Nanobody variants against a Monilinia SPX domain-containing protein

The binder covers a mostly helical surface on an SPX domain-containing protein from Monilinia. One end of this patch offers histidine, proline and tryptophan rings beside a glutamate, and the other is dense with acidic side chains.

Target sequence: MSQNNTTHEFEMNFDEYIESIHSDLAYWEMLDETEVAITEQIARYEDRFLNTNFKIMVMERKRRQLASDSITPRVRQVELLSEYDNILNLLHPVLEWLKAQKEDLKDLWEARVRGDVETARDIEEAMDLEPAYF

Starting nanobody sequence: QVQLVESGGGLVQAGGSLRLSCAASGLNFRYRDLGWFRQAPGKEREFVAAIYSSGGAYYADSVKGRFTISRDNSKNTQYLQMNSLKPEDTAVYYCAATKKRSPIPDTGFDYWGQGTQVTVSS

Folding the sequences together gives this model.
């Protein structure tokens, strides 16, 4: 019946063209991959930081509203406040960890650029990252 | 070899103050989370305070408002300022540091000092 193969992409001398592009791209990928990877990692940590901070802000607001609530029975109010405190105690360390990961990634990039292997390895260990080639 | 050494412990009257120090060799505090724990005789070791590499500081409820944790990365040292001391603060105080940072409390502290005795008399 109908054929998907009739509308085929064509590339005259494509192999020679691709070989030429590969040598250029290998160079640009080396440069772009390093900056893109770090920029992407920083953005990922920043997004997670903002999300975590937003959760904390919402939880703190709800906790304050509950603490001043005259409708909820006292026993239940105490239970709910404890649950908010437990969640906040779990989220705050995550927030500090994300802040550290994001900020130290900048120090790591600078150490790698200047060839400071000792500093780079120290930061990679502290952040629990795979060492870069060296 | 990583070594953490506490100092500044001693005997103090209730209401008094002490400042504990912890200096490290073989580990760079700059990128690590740091903490203080304490253990009274016959009790489990308990969290006192932590200061994260990001600068945030966190305290056990029993010491909030009385204790202050700080760090000086240029001296590879952390501190615990203890004010308004109470007899129940009597314990061996331990300095701690992470090797790898972790978002999970009480995990990731890999290095510990030998401890310094704090005794608060009434």
């Amino acid at each position: 019946m109908s054929q998907n193969n009739t509308t085929h992409e064509f590339e005259m001398n494509f192999d020679e063209y691709i070989e030429s592009i590969h040598s250029d791209l290998a160079y640009w990928e080396m440069l772009d991959e390093t900056e893109v990877a770090i920029t992407e990692q920083i953005a990922r940590y920043e997004d997670r930081f903002l999300n975590t901070n937003f959760k904390i802000m919402v939880m703190e607001r709800k906790r304050r509203q509950l603490a001043s609530d005259s409708i909820t029975p006292r026993v239940r109010q105490v239970e709910l406040l404890s649950e908010y405190d437990n969640i906040l105690n779990l989220l705050h360390p995550v927030l500090e960890w994300l802040k550290a990961q994001k900020e130290d990634l900048k120090d790591l990039w600078e150490a790698r650029v200047r060839g400071d292997v000792e500093t780079a390895r120290d930061i990679e260990e502290a952040m629990d990252l795979e060492p870069a080639y060296f | 070899q990583v070594q953490l050494v506490e100092s500044g412990g001693g005997l103090v009257q209730a209401g008094g103050s002490l400042r504990l120090s912890c200096a490290a060799s073989g580990l760079n505090f700059r990128y690590r989370d740091l903490g203080w724990f304490r253990q009274a005789p016959g009790k489990e070791r308990e969290f006192v305070a932590a200061i994260y590499s990001s600068g945030g500081a966190y305290y056990a409820d029993s010491v909030k408002g009385r204790f202050t944790i700080s760090r000086d990365n240029s001296k590879n040292t952390q501190y615990l300022q203890m004010n308004s001391l109470k007899p129940e603060d009597t314990a061996v105080y331990y300095c701690a540091a992470t090797k790898k940072r972790s978002p999970i409390p009480d995990t990731g502290f890999d290095y510990w000092g030998q401890g310094t005795q704090v005794t608060v008399s009434s």

Residues are numbered sequentially along each chain, not by an antibody scheme. At the start, the binder's CDR1 loop lies near target Asp107 and Asp122, CDR2 faces target His92 and Glu96, and CDR3 reaches from target Pro93 across to Asp128. Every gain, loss and neutral effect here is a computed estimate, as is every structure, and none is measured.

Variant 1. If S54V is applied to the starting binder, binding is predicted to go down. Ser54 in CDR2 hydrogen-bonds to target Glu96 and rests against target Lys99. Valine has no hydroxyl and touches target Trp97 instead. Among other shifts, binder Tyr52 leaves target Glu96 and binder Arg32 loses its salt bridge to target Glu125. The new nonpolar contact apparently does not repay these losses, and the start remains the working design.

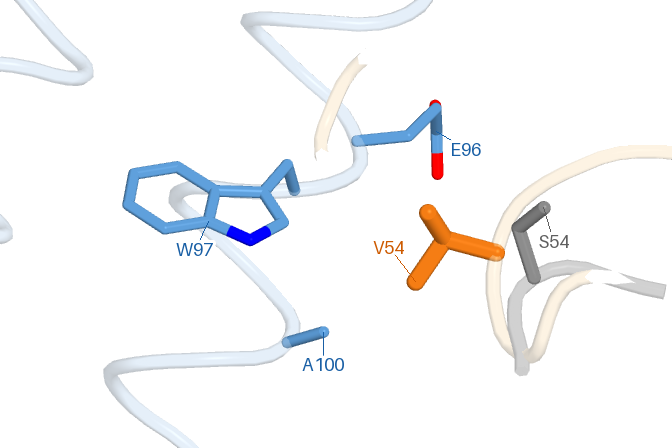
S54V near target Glu96, Trp97 and Ala100, with the old binder laid onto the new pose, the old side chain gray, the new one orange and target residues blue. Each close-up shows one of several predicted models, with close polar atoms joined by dashes; the description keeps to bonds found in a majority of the models.

Variant 2. What Y52F and F109Y together produce is tighter predicted binding. In CDR2, Tyr52 lies against target Glu96, while phenylalanine, the same ring without the hydroxyl, also reaches target Pro93. Binder Tyr58 gains contact with that proline too. Position 109 in CDR3 makes no lasting contact before or after. Better ring packing is a plausible cause, although neither change is tested alone. Both enter the working design.

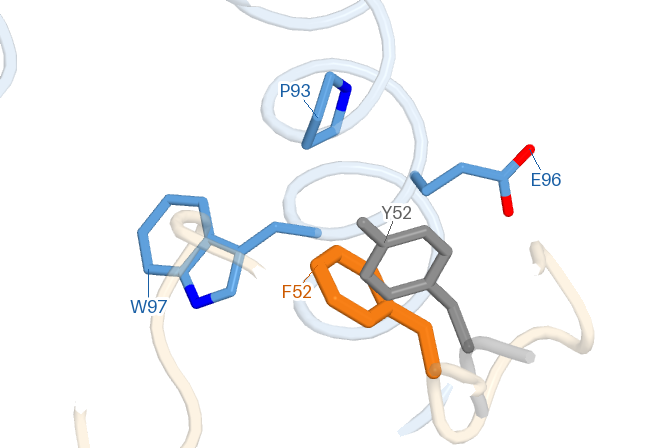
Y52F beside target Pro93, Glu96 and Trp97.

Variant 3. Relative to the working design, Y31V with R101N is predicted to strongly disfavor complex formation. In CDR1, valine keeps Tyr31's contact with target Ile123 and adds Asp122, but gives up Asp104 and the hydrogen bond to Asp107. In CDR3, Arg101 touches target Ala100, hydrogen-bonds to Gln101 and forms a salt bridge with Asp104. Asparagine retains only the backbone hydrogen bond to target Ala126. Both replacements look too short for the old polar partners, and both are dropped.

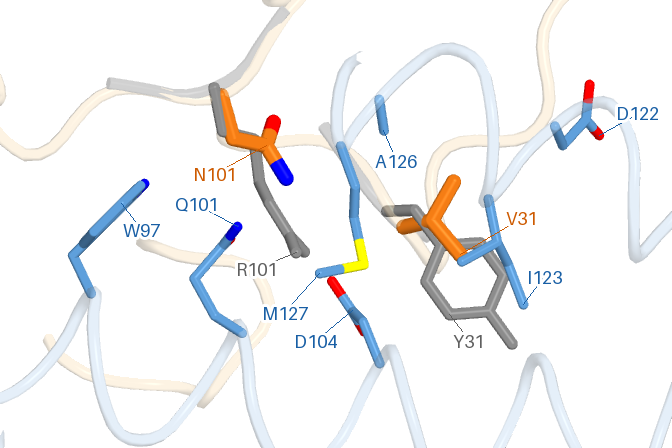
Y31V and R101N among target residues including Gln101, Asp104, Ile123 and Ala126.

Variant 4. With K100V applied, binding is expected to go up. Lys100 in CDR3 lies against target Asp128 and pairs with its charge. Valine keeps the packing without the salt bridge, so the contacts alone do not explain the gain. One possibility is that an ion pair with this target loop barely repays the cost of desolvating and ordering a flexible lysine. Val100 is carried forward.

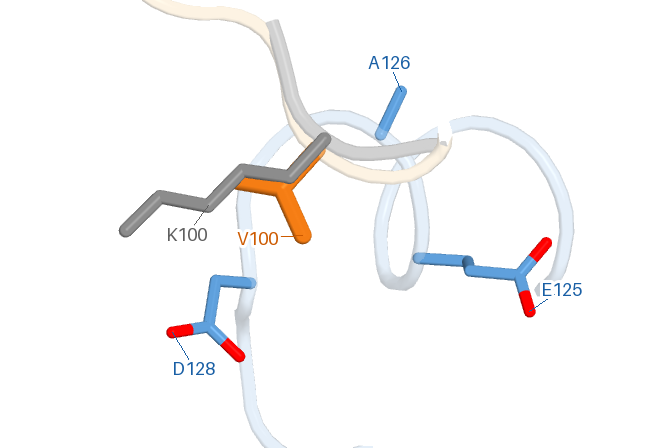
K100V beside target Glu125, Ala126 and Asp128.

Variant 5. What S54A produces is weaker modelled binding. Alanine settles against target Lys99 and Ala100 but cannot make serine's hydrogen bond to target Glu96. The backbone of binder Gly56 picks up that glutamate, while binder Tyr31 and Tyr58 lose hydrogen bonds. Since valine also fares worse, the hydroxyl seems to be what matters here. Ser54 stays.

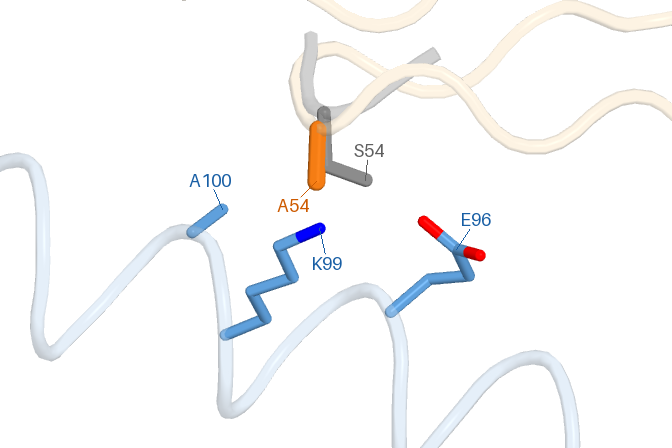
S54A beside target Glu96, Lys99 and Ala100.

Variant 6. Compared with the working design, V100Y seems to disfavor the computed complex by a wide margin. Tyrosine keeps valine's contact with target Asp128 and extends to target Glu125, so lost contacts are not the explanation. A bulky ring may shield these carboxylates from water without offering a compensating charge. Compact Val100 is retained.

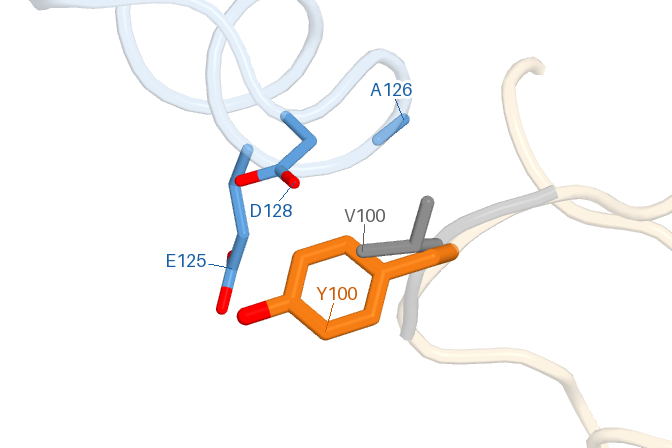
V100Y beside target Glu125, Ala126 and Asp128.

Variant 7. If S53H is applied, predicted binding stays about flat. Ser53 in CDR2 only grazes target Ala100 and Asp104, whereas histidine leans on Asp104 and hydrogen-bonds to it. The loop also gains contacts with target Glu96, but binder Tyr58 lets go of target His92. Gains and losses may cancel, and the working design keeps Ser53.

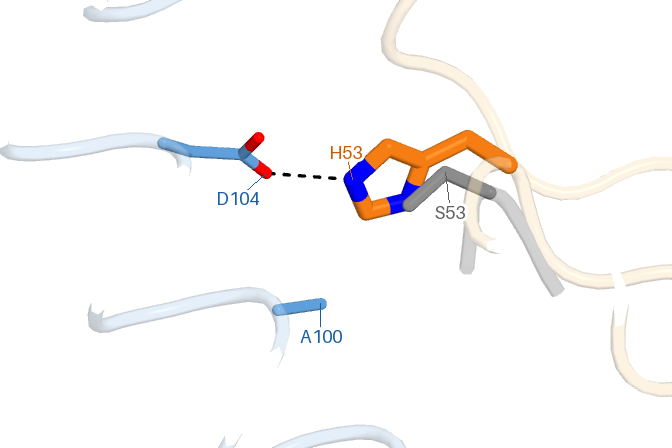
S53H beside target Ala100 and Asp104.

Variant 8. What R32F produces, where the target is concerned, is much weaker predicted binding. Arg32 in CDR1 forms salt bridges with target Asp122 and Glu125 and lies against Ala126. With phenylalanine, the binder has no reliable placement from which to read new contacts. An uncharged ring is presumably a poor substitute for a cation between carboxylates. Arg32 stays.

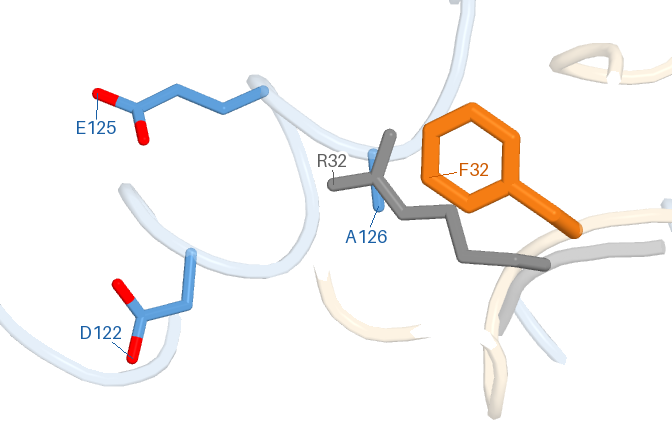
R32F near target Asp122, Glu125 and Ala126.

Variant 9. Relative to the working design, K99W is computed to strongly disfavor complex formation. The binder's Lys99, in CDR3, rests against target Glu125, and tryptophan does too. However, the salt bridge from binder Arg32 to that glutamate disappears. The large indole probably disturbs this pairing while removing a positive charge from an acidic neighborhood. The change is discarded.

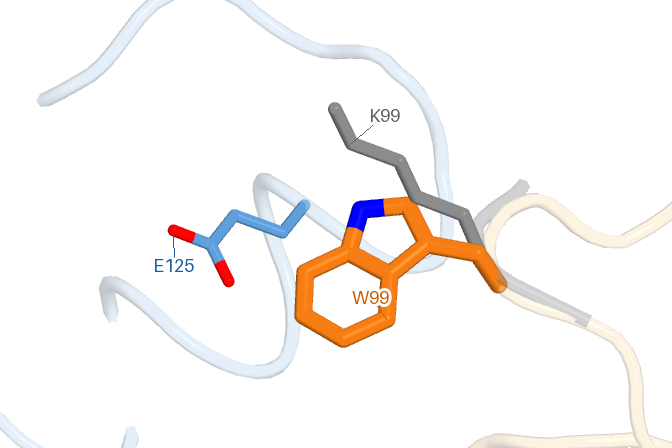
K99W beside target Glu125.

Variant 10. If F52S is applied, binding is expected to fall sharply. Phe52 covers target Pro93 and Glu96, but serine only brushes the glutamate. A new salt bridge between binder Lys99 and target Glu125 does not rescue the design. The likely cost is the loss of a broad nonpolar face against the proline ring, and Phe52 is kept.

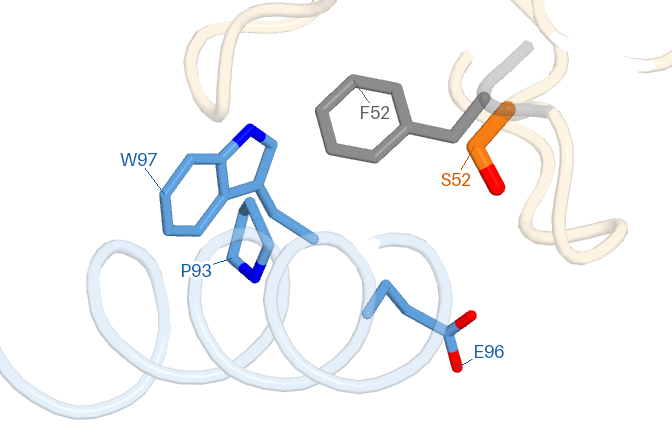
F52S beside target Pro93, Glu96 and Trp97.

Variant 11. What R32A and Y58V jointly produce is far weaker computed binding. Alanine loses Arg32's salt bridges to target Asp122 and Glu125. In CDR2, valine loses Tyr58's packing against target His92 and Pro93, along with its hydrogen bond to the His92 backbone. Neither short side chain stays in touch with the target. Their shares of the loss cannot be separated, and neither is adopted.

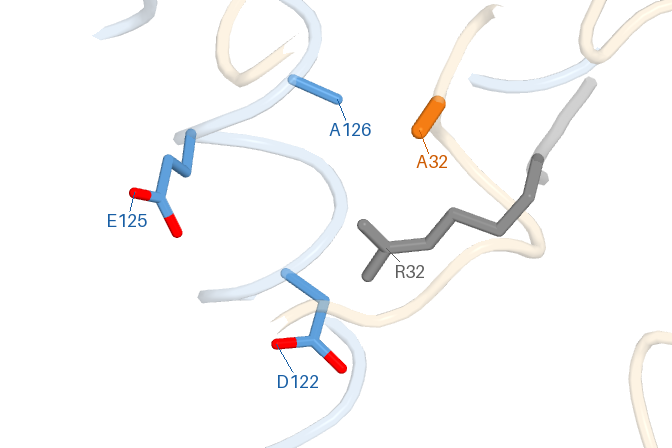
R32A near target Asp122, Glu125 and Ala126.

Variant 12. Against the working design, T107G seems to leave predicted complex formation essentially unaffected. Neither threonine nor glycine at this CDR3 position engages the target consistently, which fits a neutral result. Binder Lys99 gains a salt bridge to target Glu125 without evident benefit. Thr107 remains.

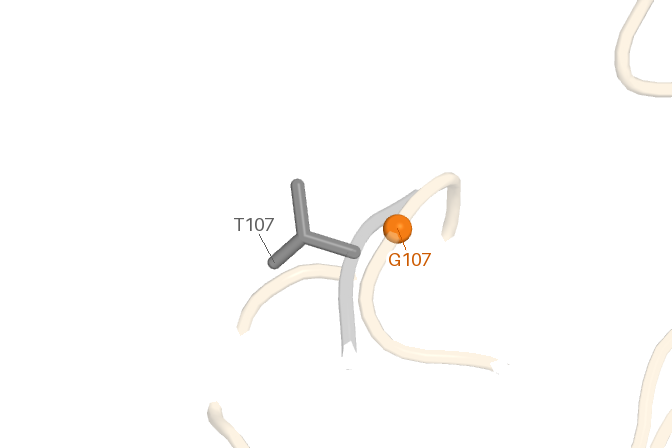
T107G, with no target residue close enough to be drawn.

Variant 13. With R101I applied, modelled binding goes down steeply. Isoleucine is branched and nonpolar, so it can reproduce neither arginine's hydrogen bond to target Gln101 nor its salt bridge to target Asp104. The variant's position on the target is uncertain, leaving its actual contacts unknown. This single change shows that Arg101 matters in its own right, probably through reach and charge, and it stays.

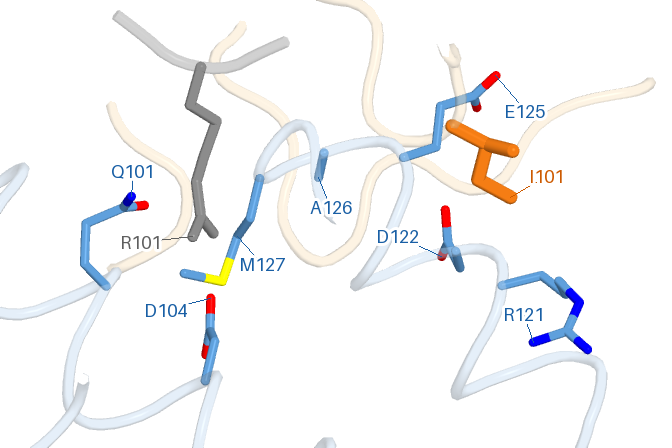
R101I, with the variant laid onto the earlier design's pose, near target residues including Gln101, Asp104 and Ala126.

Variant 14. What R32H with P105R produces is much weaker expected binding. In the working design, Arg32 pairs with target Asp122 and Glu125, and Pro105 in CDR3 sits against target Pro93. No trustworthy arrangement emerges for the variant. Histidine is shorter than arginine and mostly neutral, and replacing proline may loosen the loop, so either change could contribute. Both are dropped.

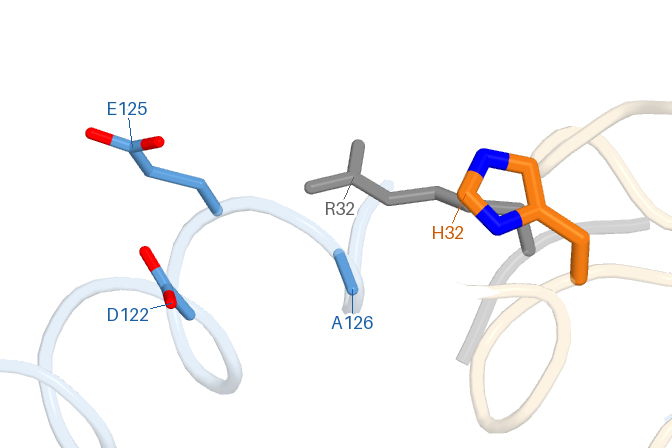
R32H near target Asp122, Glu125 and Ala126.

Variant 15. Relative to the working design, F52W is predicted to disfavor complex formation heavily. Tryptophan still meets target Pro93 and Glu96, but binder Tyr58 loses its hold on target His92 and Pro93. The larger ring appears to crowd out its neighbor. Taken with the serine result, this suggests a space sized for a single ring. Phe52 stays.

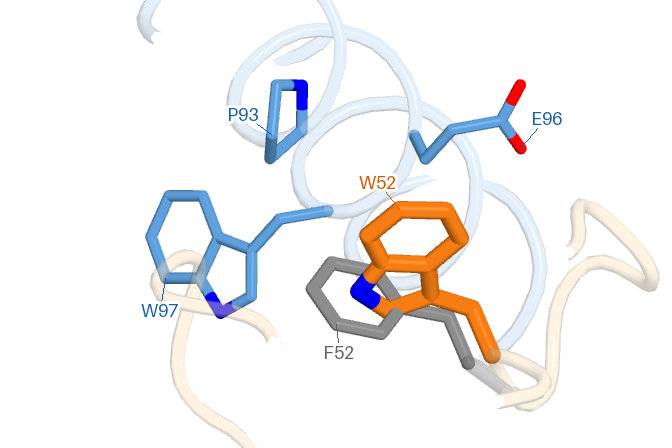
F52W beside target Pro93, Glu96 and Trp97.

Variant 16. If R101N and P103G are applied together, binding is predicted to drop a long way. The changes remove the arginine that engages target Gln101 and Asp104, and the CDR3 proline that nestles against target Val94 and Trp97. The resulting complex is too uncertain to assign contacts. Glycine may cost both packing and rigidity, but every variant lacking Arg101 fares badly, so the proline's own contribution is unresolved. Neither change is kept.

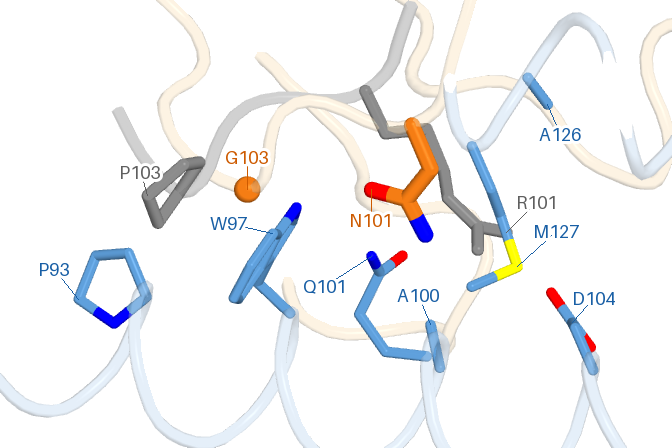
R101N and P103G, with the variant laid onto the earlier design's pose, near target residues including Trp97, Gln101, Asp104 and Ala126.

Variant 17. What Y58F produces is tighter predicted binding. Phenylalanine gives up tyrosine's hydrogen bond to the backbone of target His92, keeps the packing against His92 and Pro93, and adds Glu96. Binder Phe52 now also reaches target Trp97. Without the hydroxyl, the two binder rings may be freer to settle against this helix. Phe58 joins the working design.

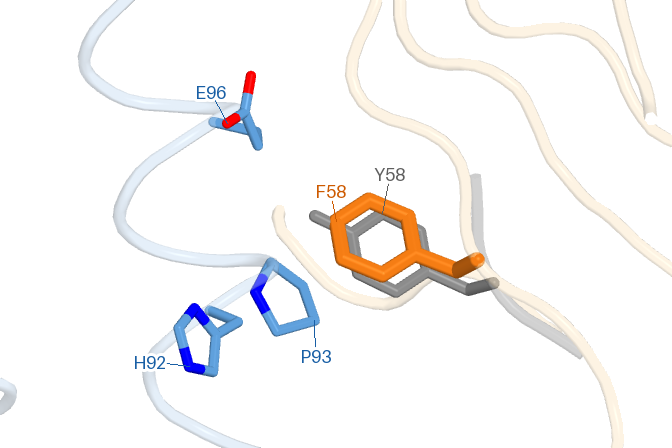
Y58F beside target His92, Pro93 and Glu96.

The best design overall carries Y52F, Y58F, K100V and F109Y. Its predicted binding is far better than that of the start, and its interface is modelled with confidence.

Final nanobody sequence: QVQLVESGGGLVQAGGSLRLSCAASGLNFRYRDLGWFRQAPGKEREFVAAIFSSGGAFYADSVKGRFTISRDNSKNTQYLQMNSLKPEDTAVYYCAATKVRSPIPDTGYDYWGQGTQVTVSS

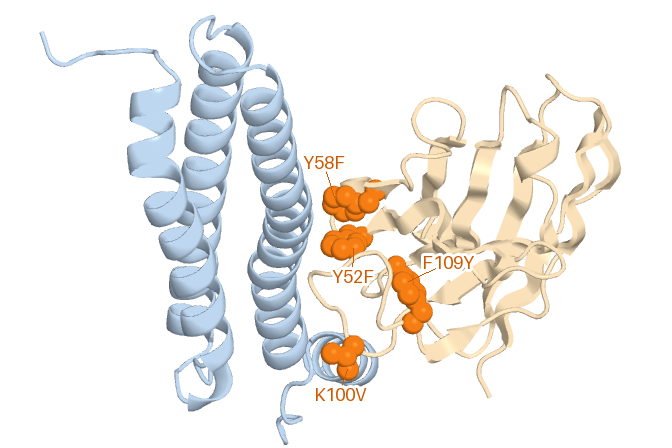
The whole final complex, with the target pale blue, the binder pale orange and the side chains that differ from the start as orange spheres.

On the acidic part of this target, the predictions favor long, positively charged side chains. Binder Arg32 pairs with target Asp122 and Glu125, and binder Arg101 with target Gln101 and Asp104. Every variant that replaces either arginine fares far worse. Nearby, binder position 99 does much better with lysine than tryptophan. Charge is not favored everywhere, however: against target Asp128, binder position 100 prefers compact valine to lysine or tyrosine.

Around target His92, Pro93 and Trp97, the predictions favor phenylalanine at binder positions 52 and 58, with binder Ser54 supplying a hydroxyl to target Glu96. The advantage of Phe52 over tyrosine is seen only alongside F109Y. Binder Arg30, Tyr31, Pro103 and Pro105 complete the interface, though none is tested alone, and positions 53 and 107 each tolerate the one change tried. The modelled results argue against removing either key arginine, making position 54 nonpolar, shrinking or enlarging the ring at 52, and putting bulky aromatics at 99 or 100.